Engineer: The target is Protein TonB from Gammaproteobacteria: MNRCMLILAVLTVSACSTSSLSKTEQPKPLHQDRPAYPYYALKNRIEGMVKFNFDVDAEGRVSQMRIIESTPDHLFDNAVITAVSKWRFEKGKPANNLPMTVKLKMQK

The starting nanobody, numbered sequentially along its chain, is: QVQLQESGGGLVQAGGSLRLSCTTSGFTLSNYFTSWFRQAPGEEREFVGRISSTSNYIRYADSVKGRFTISRDNAKNTFYLQMNSLKTEDTAVYYCAAETNYGPPKYWGQGTQVTVSS

Predicted starting complex, target first:
């Protein structure tokens, strides 16, 4: 019996303010793959989160990231940055300081 | 053969500027995060800053924010540390490094001396 541990990176959007008009101006995500689980963290069963803000340019690419909080400190940063750098959004709707939290959790 | 070589170190007066370069070979630089560290005599090696593979993420140590700028040119296999408003506390051996997406620095340069005189 092959029992694979499911590795789930949870993508959450940290909503800071509510405005129905501003939501229609934000770019829709087209592609948001989850980060790969770092092998050291997987082997040692370490879970965590990375909270960040990011900018989307007119081409729908992530042009800047800013890490706000990372737990454990720095452990997941490179994996999250790598995944987020591949995200794609709706073109023609550049936006700044979009909030995101990526949780790195293991399922049993 | 993997190589990282720092250049541009030297003696400079406080308030001055220096630009360090790290020239790389033997690996595909665009697949790596790149970073700078420094070590003063009798101290542990200290993180200075890091830039992601596509330059969309840059982190600085608090002690250098606003004075130092990291950049990279993947086509030239080179990355840089621009140091402005230098202080005597910035005196150290500076090391460039290449980091995998999933761990600590994998490749290191040999270091270059930066000395800031008052």
């Amino acid at each position: 019996m092959n029992r694979c541990m499911l590795i789930l990176a949870v993508l959450t959007v940290s909503a800071c303010s509510t405005s129905s008009l501003s939501k229609t101006e934000q770019p829709k995500p087209l592609h948001q793959d989850r980060p790969a689980y770092p092998y050291y963290a997987l082997k040692n069963r370490i879970e965590g989160m990375v909270k960040f803000n990011f900018d989307v340019d007119a081409e729908g690419r992530v042009s800047q990231m800013r890490i706000i909080e990372s737990t454990p400190d720095h452990l997941f940063d490179n994996a999250v940055i790598t995944a987020v750098s591949k995200w794609r959004f709706e073109k023609g709707k550049p936006a700044n300081n979009l909030p995101m939290t990526v949780k790195l959790k293991m399922q049993k | 053969q993997v190589q990282l070589q720092e250049s541009g170190g030297g003696l400079v007066q406080a308030g001055g500027s220096l630009r360090l370069s790290c020239t790389t070979s033997g690996f595909t630089l665009s697949n790596y995060f790149t970073s700078w560290f420094r070590q003063a005599p009798g101290e542990e090696r200290e993180f200075v800053g890091r830039i992601s593979s596509t330059s969309n993420y840059i982190r600085y140590a608090d002690s250098v924010k606003g004075r130092f700028t990291i950049s990279r040119d993947n086509a030239k296999n080179t990355f840089y540390l621009q140091m402005n408003s230098l202080k005597t506390e910035d005196t150290a051996v500076y090391y460039c490094a290449a980091e995998t997406n999933y761990g600590p620095p994998k490749y290191w340069g040999q270091g270059t001396q930066v000395t800031v005189s008052s």

Analyst: All structures and binding changes here are computed predictions, not laboratory measurements.

Engineer: The first step is N56Q in CDR2. The binder's N56 hydrogen-bonds to target S85 and the V62 backbone, and pairs backbone to backbone with M65. True or false: N56Q strengthens predicted binding.

Analyst: False; predicted binding gets far weaker, with no reliable placement on the target. The longer side chain probably leaves its polar amide without suitable partners.

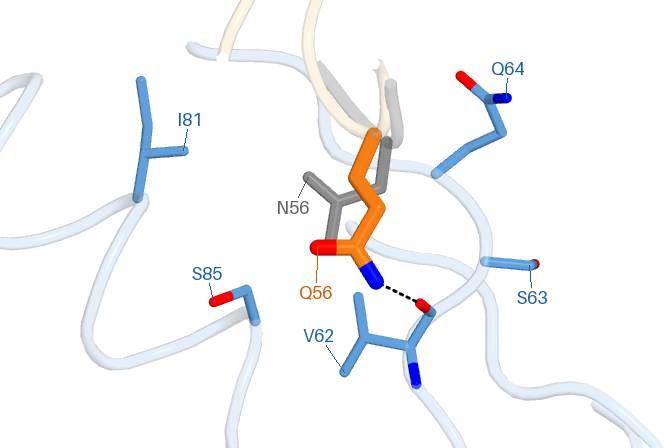
N56Q near target V62, I81 and S85, with the old side chain gray, the new one orange and target residues blue. The close-ups each come from a single predicted structure, whose polar contacts are dashed; the description keeps to bonds found in a majority of the models.

Engineer: Binder F33 in CDR1 rests against target N78 and I81. Binder N101 in CDR3 touches and hydrogen-bonds to target T82, and shares a backbone hydrogen bond with A79. Tell me if F33S with N101L compromises modelled binding.

Analyst: Yes, modelled binding is severely compromised, and the complex is uncertain. Losing either the ring or the amide could be responsible.

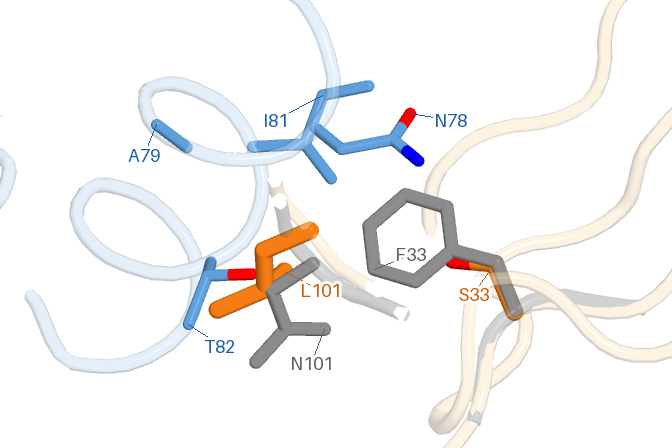
F33S and N101L, overlaid on the parent pose, near target N78, A79, I81 and T82.

Engineer: Binder R59 in CDR2 lies against target H74 and hydrogen-bonds to it. Does R59N bring about stronger predicted binding than the parent sequence's?

Analyst: No, predicted binding weakens sharply, without a settled pose. Asparagine may lack the reach and positive charge that suit this patch beside the target's acidic D73.

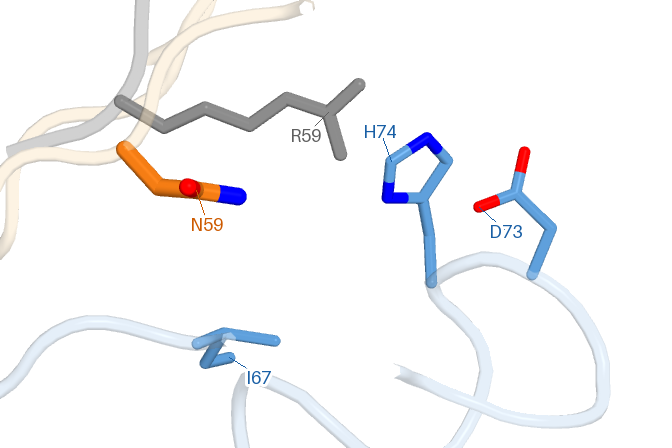
R59N near target I67, D73 and H74.

Engineer: F33S alone removes the ring touching target N78 and I81. Assuming this variant were built, would it beat the parent sequence?

Analyst: Probably not; it is predicted to fall far short, with no dependable contacts. Serine is likely too small and polar to cover target I81. This loss could account for the earlier pair, leaving N101L's effect unknown.

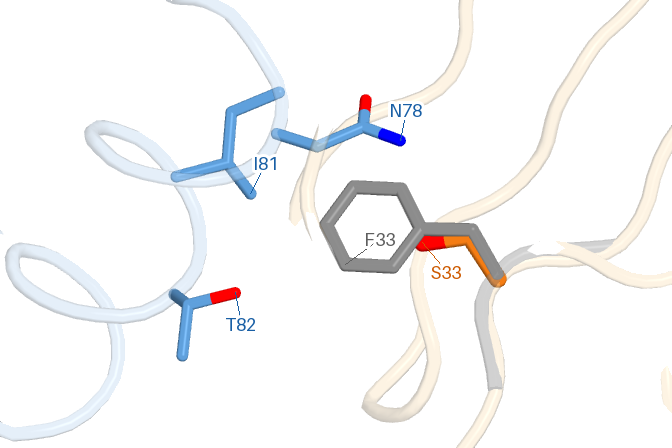
F33S, overlaid on the parent pose, near target N78, I81 and T82.

Engineer: Binder Y57 in CDR2 sits against target M65, I67 and I81, and binder Y102 in CDR3 against target A36, P38 and A79. True or false: Y57L with Y102L strengthens computed binding.

Analyst: False; computed binding gets much weaker, and the binder's position is unclear. Leucine may cover less surface than a ring, but neither substitution can be singled out.

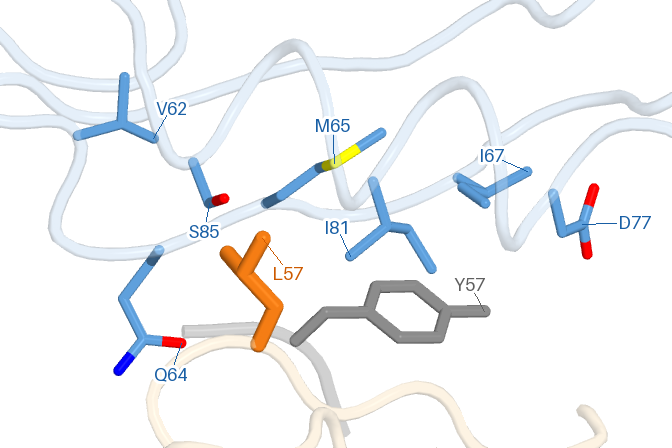
Y57L near target M65, I67 and I81.

Engineer: Tell me if Y57D, replacing only the ring against target M65, I67 and I81, compromises predicted binding.

Analyst: Yes, heavily, and no convincing complex is predicted. Burying a carboxylate against those hydrophobic side chains is probably costly.

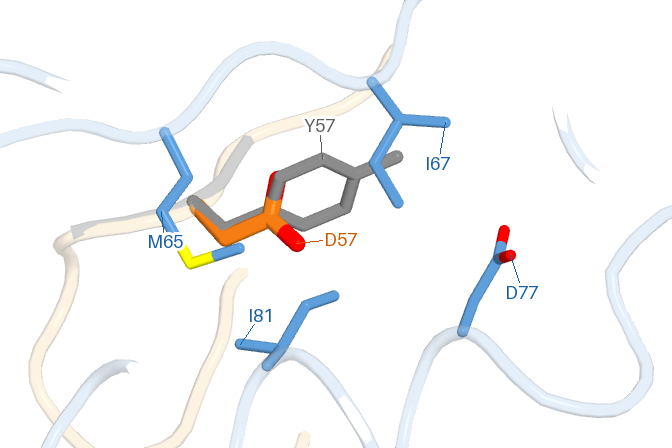
Y57D, overlaid on the parent pose, near target M65, I67, D77 and I81.

Engineer: Binder Y102 contacts target A36, P38 and A79, while binder G103 just grazes target N78. Does Y102W with G103Y bring about stronger modelled binding?

Analyst: No, modelled binding weakens greatly, leaving the contacts unresolved. Two bulky rings may crowd CDR3, though their separate effects are unknown.

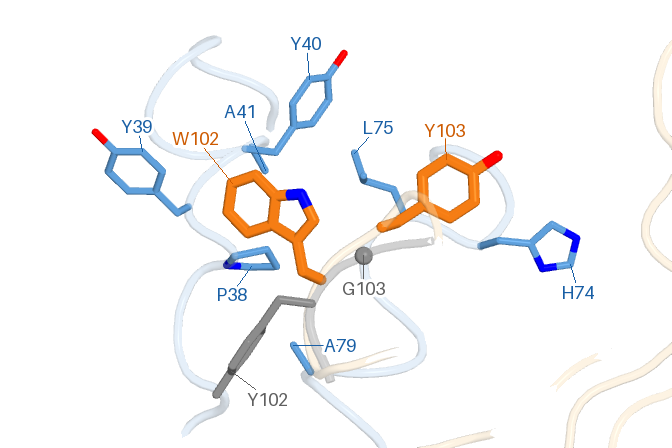
Y102W and G103Y near target P38, Y39, L75 and A79.

Engineer: Binder T34 in CDR1 has no consistent target contact, unlike Y102 on target A36, P38 and A79. Assuming a variant with T34A and Y102Q were built, would it beat the parent sequence?

Analyst: Most likely, yes, by a large predicted margin, so both substitutions are carried forward. Q102 still touches target P38 and adds a hydrogen bond to the Y39 backbone, while binder A34 makes no lasting contact. The new bond may help, or alanine may settle the nanobody's own structure; the credit cannot be divided.

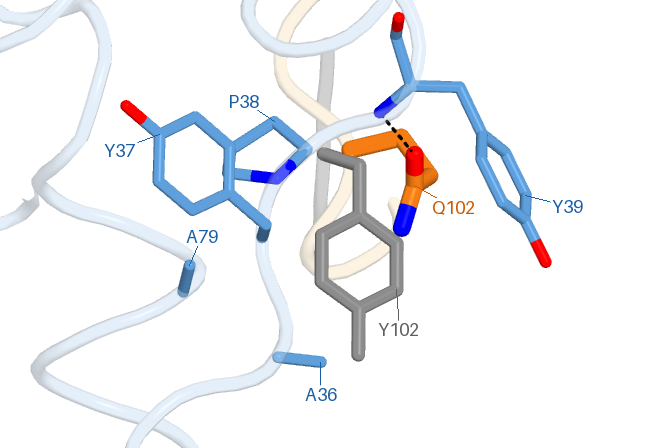
Y102Q near target A36, P38, Y39 and A79.

Engineer: In this parent sequence, F33 still meets target N78 and I81. Binder N56 bonds to target V62, M65 and S85 and also touches S63. True or false: F33S with N56E strengthens predicted binding.

Analyst: False; predicted binding gets far weaker, with no trustworthy pose. F33S is already damaging alone, so this says little about glutamate.

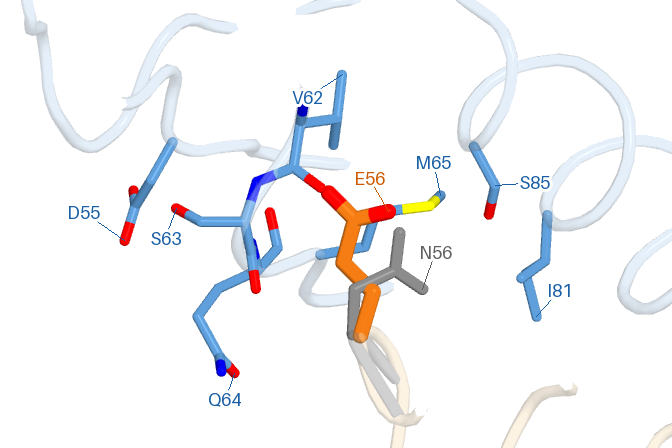
N56E, overlaid on the parent pose, near target V62, S63, M65 and S85.

Engineer: Binder E99 in CDR3 hydrogen-bonds to target N78, which binder F33 touches along with target I81. Tell me if F33M with E99H compromises computed binding.

Analyst: Yes, computed binding drops steeply, and the interface is undefined. Changing two partners of target N78 may disrupt that site, though either substitution could suffice.

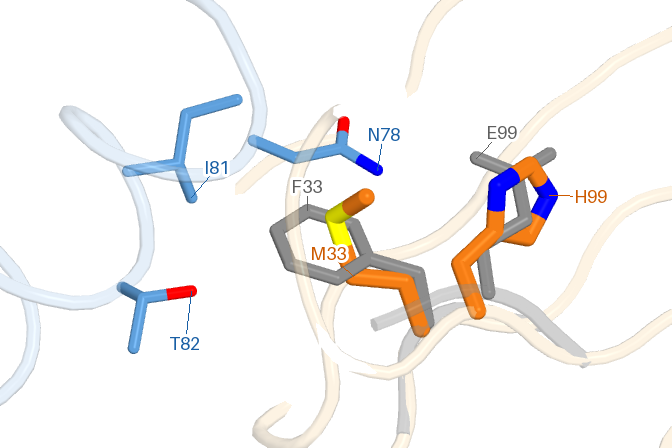
F33M and E99H, overlaid on the parent pose, near target N78, I81 and T82.

Engineer: F33Y adds a hydroxyl to the ring on target N78 and I81. Does it bring about stronger predicted binding than the parent sequence's?

Analyst: No, predicted binding weakens greatly, and the binder has no clear placement. The fit against this helix may leave no room or polar partner for the hydroxyl.

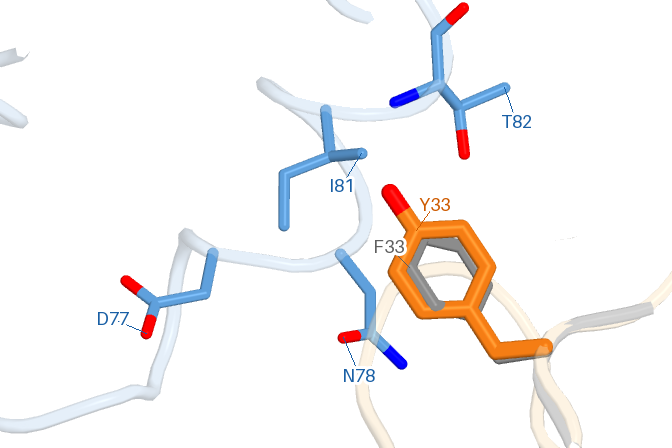
F33Y, overlaid on the parent pose, near target D77, N78 and I81.

Engineer: Now F33Y is paired with Y57W, changing the ring on target N78 and I81 and the one on target M65, I67 and I81. If built, would this variant beat the parent sequence?

Analyst: Probably not; it is expected to fall far short, with an uncertain pose. F33Y could explain that by itself, so tryptophan's effect remains open.

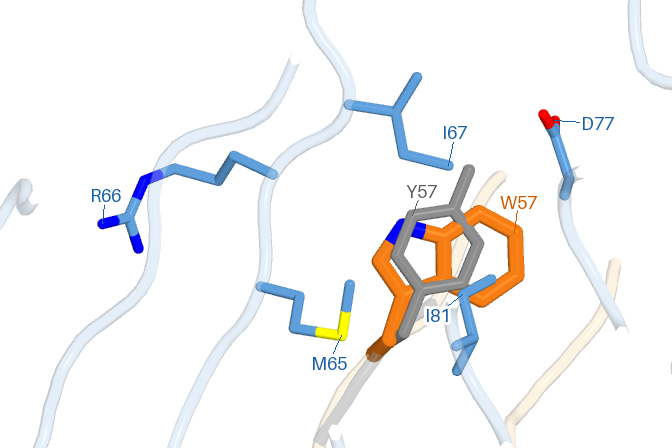
Y57W, overlaid on the parent pose, near target M65, I67 and I81.

Engineer: Binder N101 leans on target T82 and shares a backbone hydrogen bond with A79. True or false: N101F strengthens modelled binding.

Analyst: False; modelled binding gets much weaker, without reliable contacts. A phenyl ring is plausibly too bulky where CDR3 runs so close to the target helix.

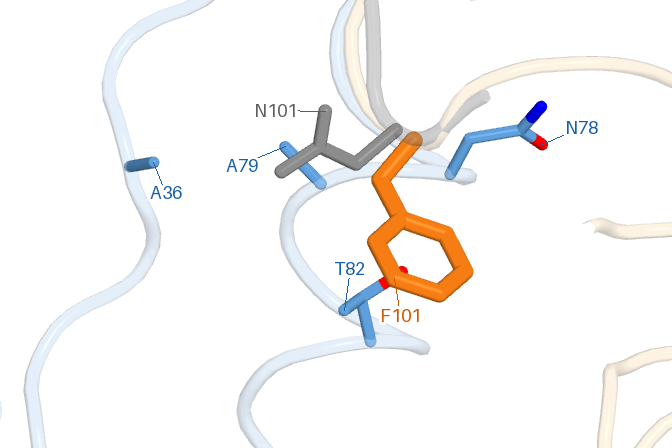
N101F, overlaid on the parent pose, near target A36, A79 and T82.

Engineer: Binder G103 only brushes target N78. Tell me if G103I compromises predicted binding.

Analyst: It doesn't; predicted binding strengthens, and G103I joins the parent sequence. I103 makes only glancing contact with target L75. Binder N101 now rests against target A79, but loses its backbone bond there and its packing against T82. These contacts don't clearly explain the gain; replacing glycine may stiffen the loop.

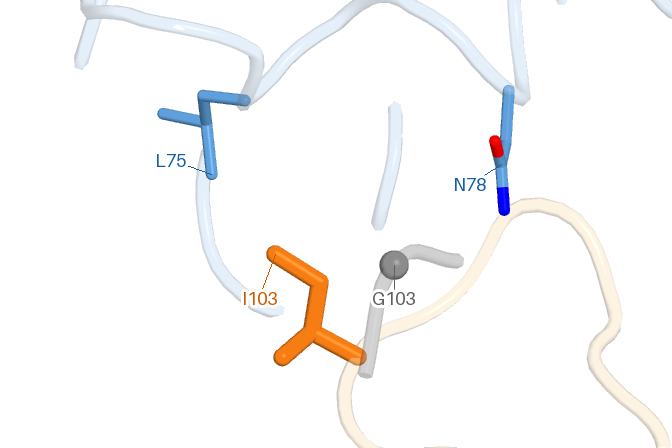
G103I near target L75 and N78.

Engineer: Binder N56 has hydrogen bonds with target V62, M65 and S85, plus contact with S63. Does N56M bring about stronger computed binding than the parent sequence's?

Analyst: Yes, stronger computed binding results, and N56M is kept. M56 retains the backbone bond with target M65 and nestles among V62, Q64, M65, I81, V84 and S85. Binder R50 takes over from R59 in touching and hydrogen-bonding to target H74, and binder N101 gains a hydrogen bond to target T82. Flexible, nonpolar methionine probably suits this largely hydrophobic pocket better than similarly sized glutamine, although their parent sequences differ.

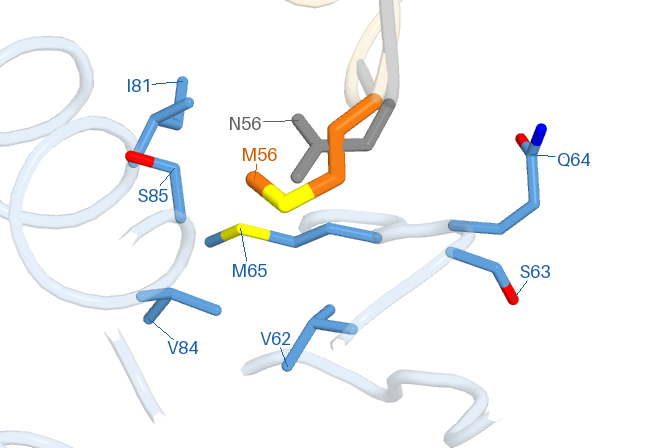
N56M near target V62, M65, I81, V84 and S85.

Engineer: Binder S55 in CDR2 scarcely reaches target Q64, while binder Q102 touches target P38 and bonds to the Y39 backbone. Assuming a variant with S55L and Q102M were built, would it beat the parent sequence?

Analyst: Probably not; it is predicted to fall far short, with no well-defined complex. Methionine cannot reproduce the amide's hydrogen bond, but crowding by leucine could also contribute.

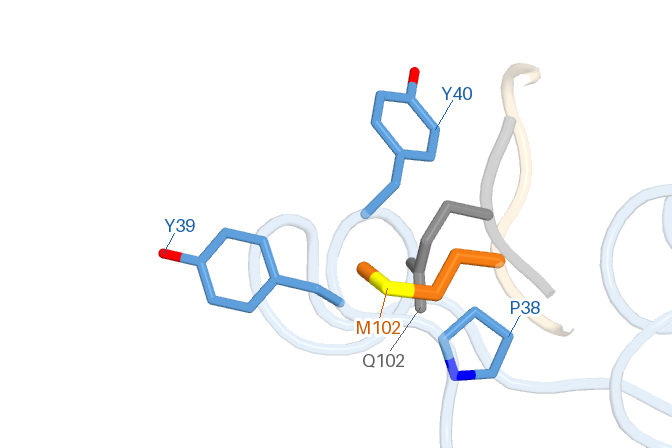
Q102M near target P38, Y39 and Y40.

Engineer: Which variant ranks highest overall?

Analyst: The one carrying T34A, N56M, Y102Q and G103I. Its interface is confidently modelled, and its predicted binding is far better than the starting nanobody's: QVQLQESGGGLVQAGGSLRLSCTTSGFTLSNYFASWFRQAPGEEREFVGRISSTSMYIRYADSVKGRFTISRDNAKNTFYLQMNSLKTEDTAVYYCAAETNQIPPKYWGQGTQVTVSS

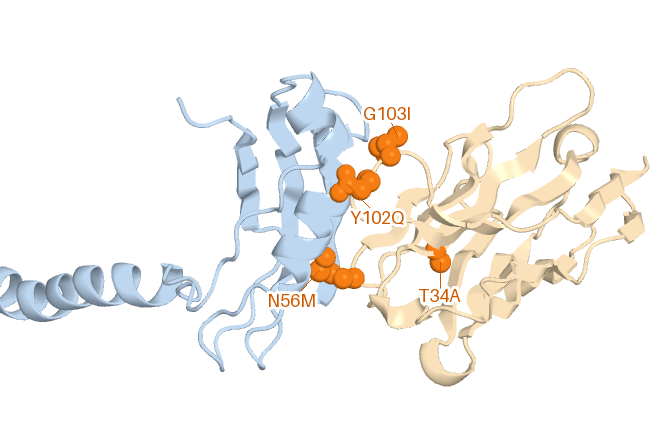
The whole final complex, with the target pale blue, the binder pale orange and side chains that differ from the start as orange spheres.

Engineer: What does this target want from a binder?

Analyst: The predictions favor a hydrophobic cluster around target I81. The binder supplies phenylalanine at 33 against target N78 and I81, tyrosine at 57 over target M65 and I67, and methionine at 56 in the pocket by target V62 and V84.

Around that core, they favor polar partners. Binder R50 bonds to target H74, while binder R59 forms salt bridges with target D73 and D77. Target N78 is held by binder E99 and the T100 backbone contact. Amides at binder 101 and 102 bond to target T82 and the Y39 backbone, though Y102Q's benefit is inseparable from T34A's. Isoleucine is preferred to glycine at 103, where it lies against target H74 and L75 in the final model.

The predictions disfavor serine or tyrosine at binder position 33, glutamine at 56, aspartate at 57, asparagine at 59 and phenylalanine at 101. The other rejected substitutions appear only in pairs, so the case against each is less certain.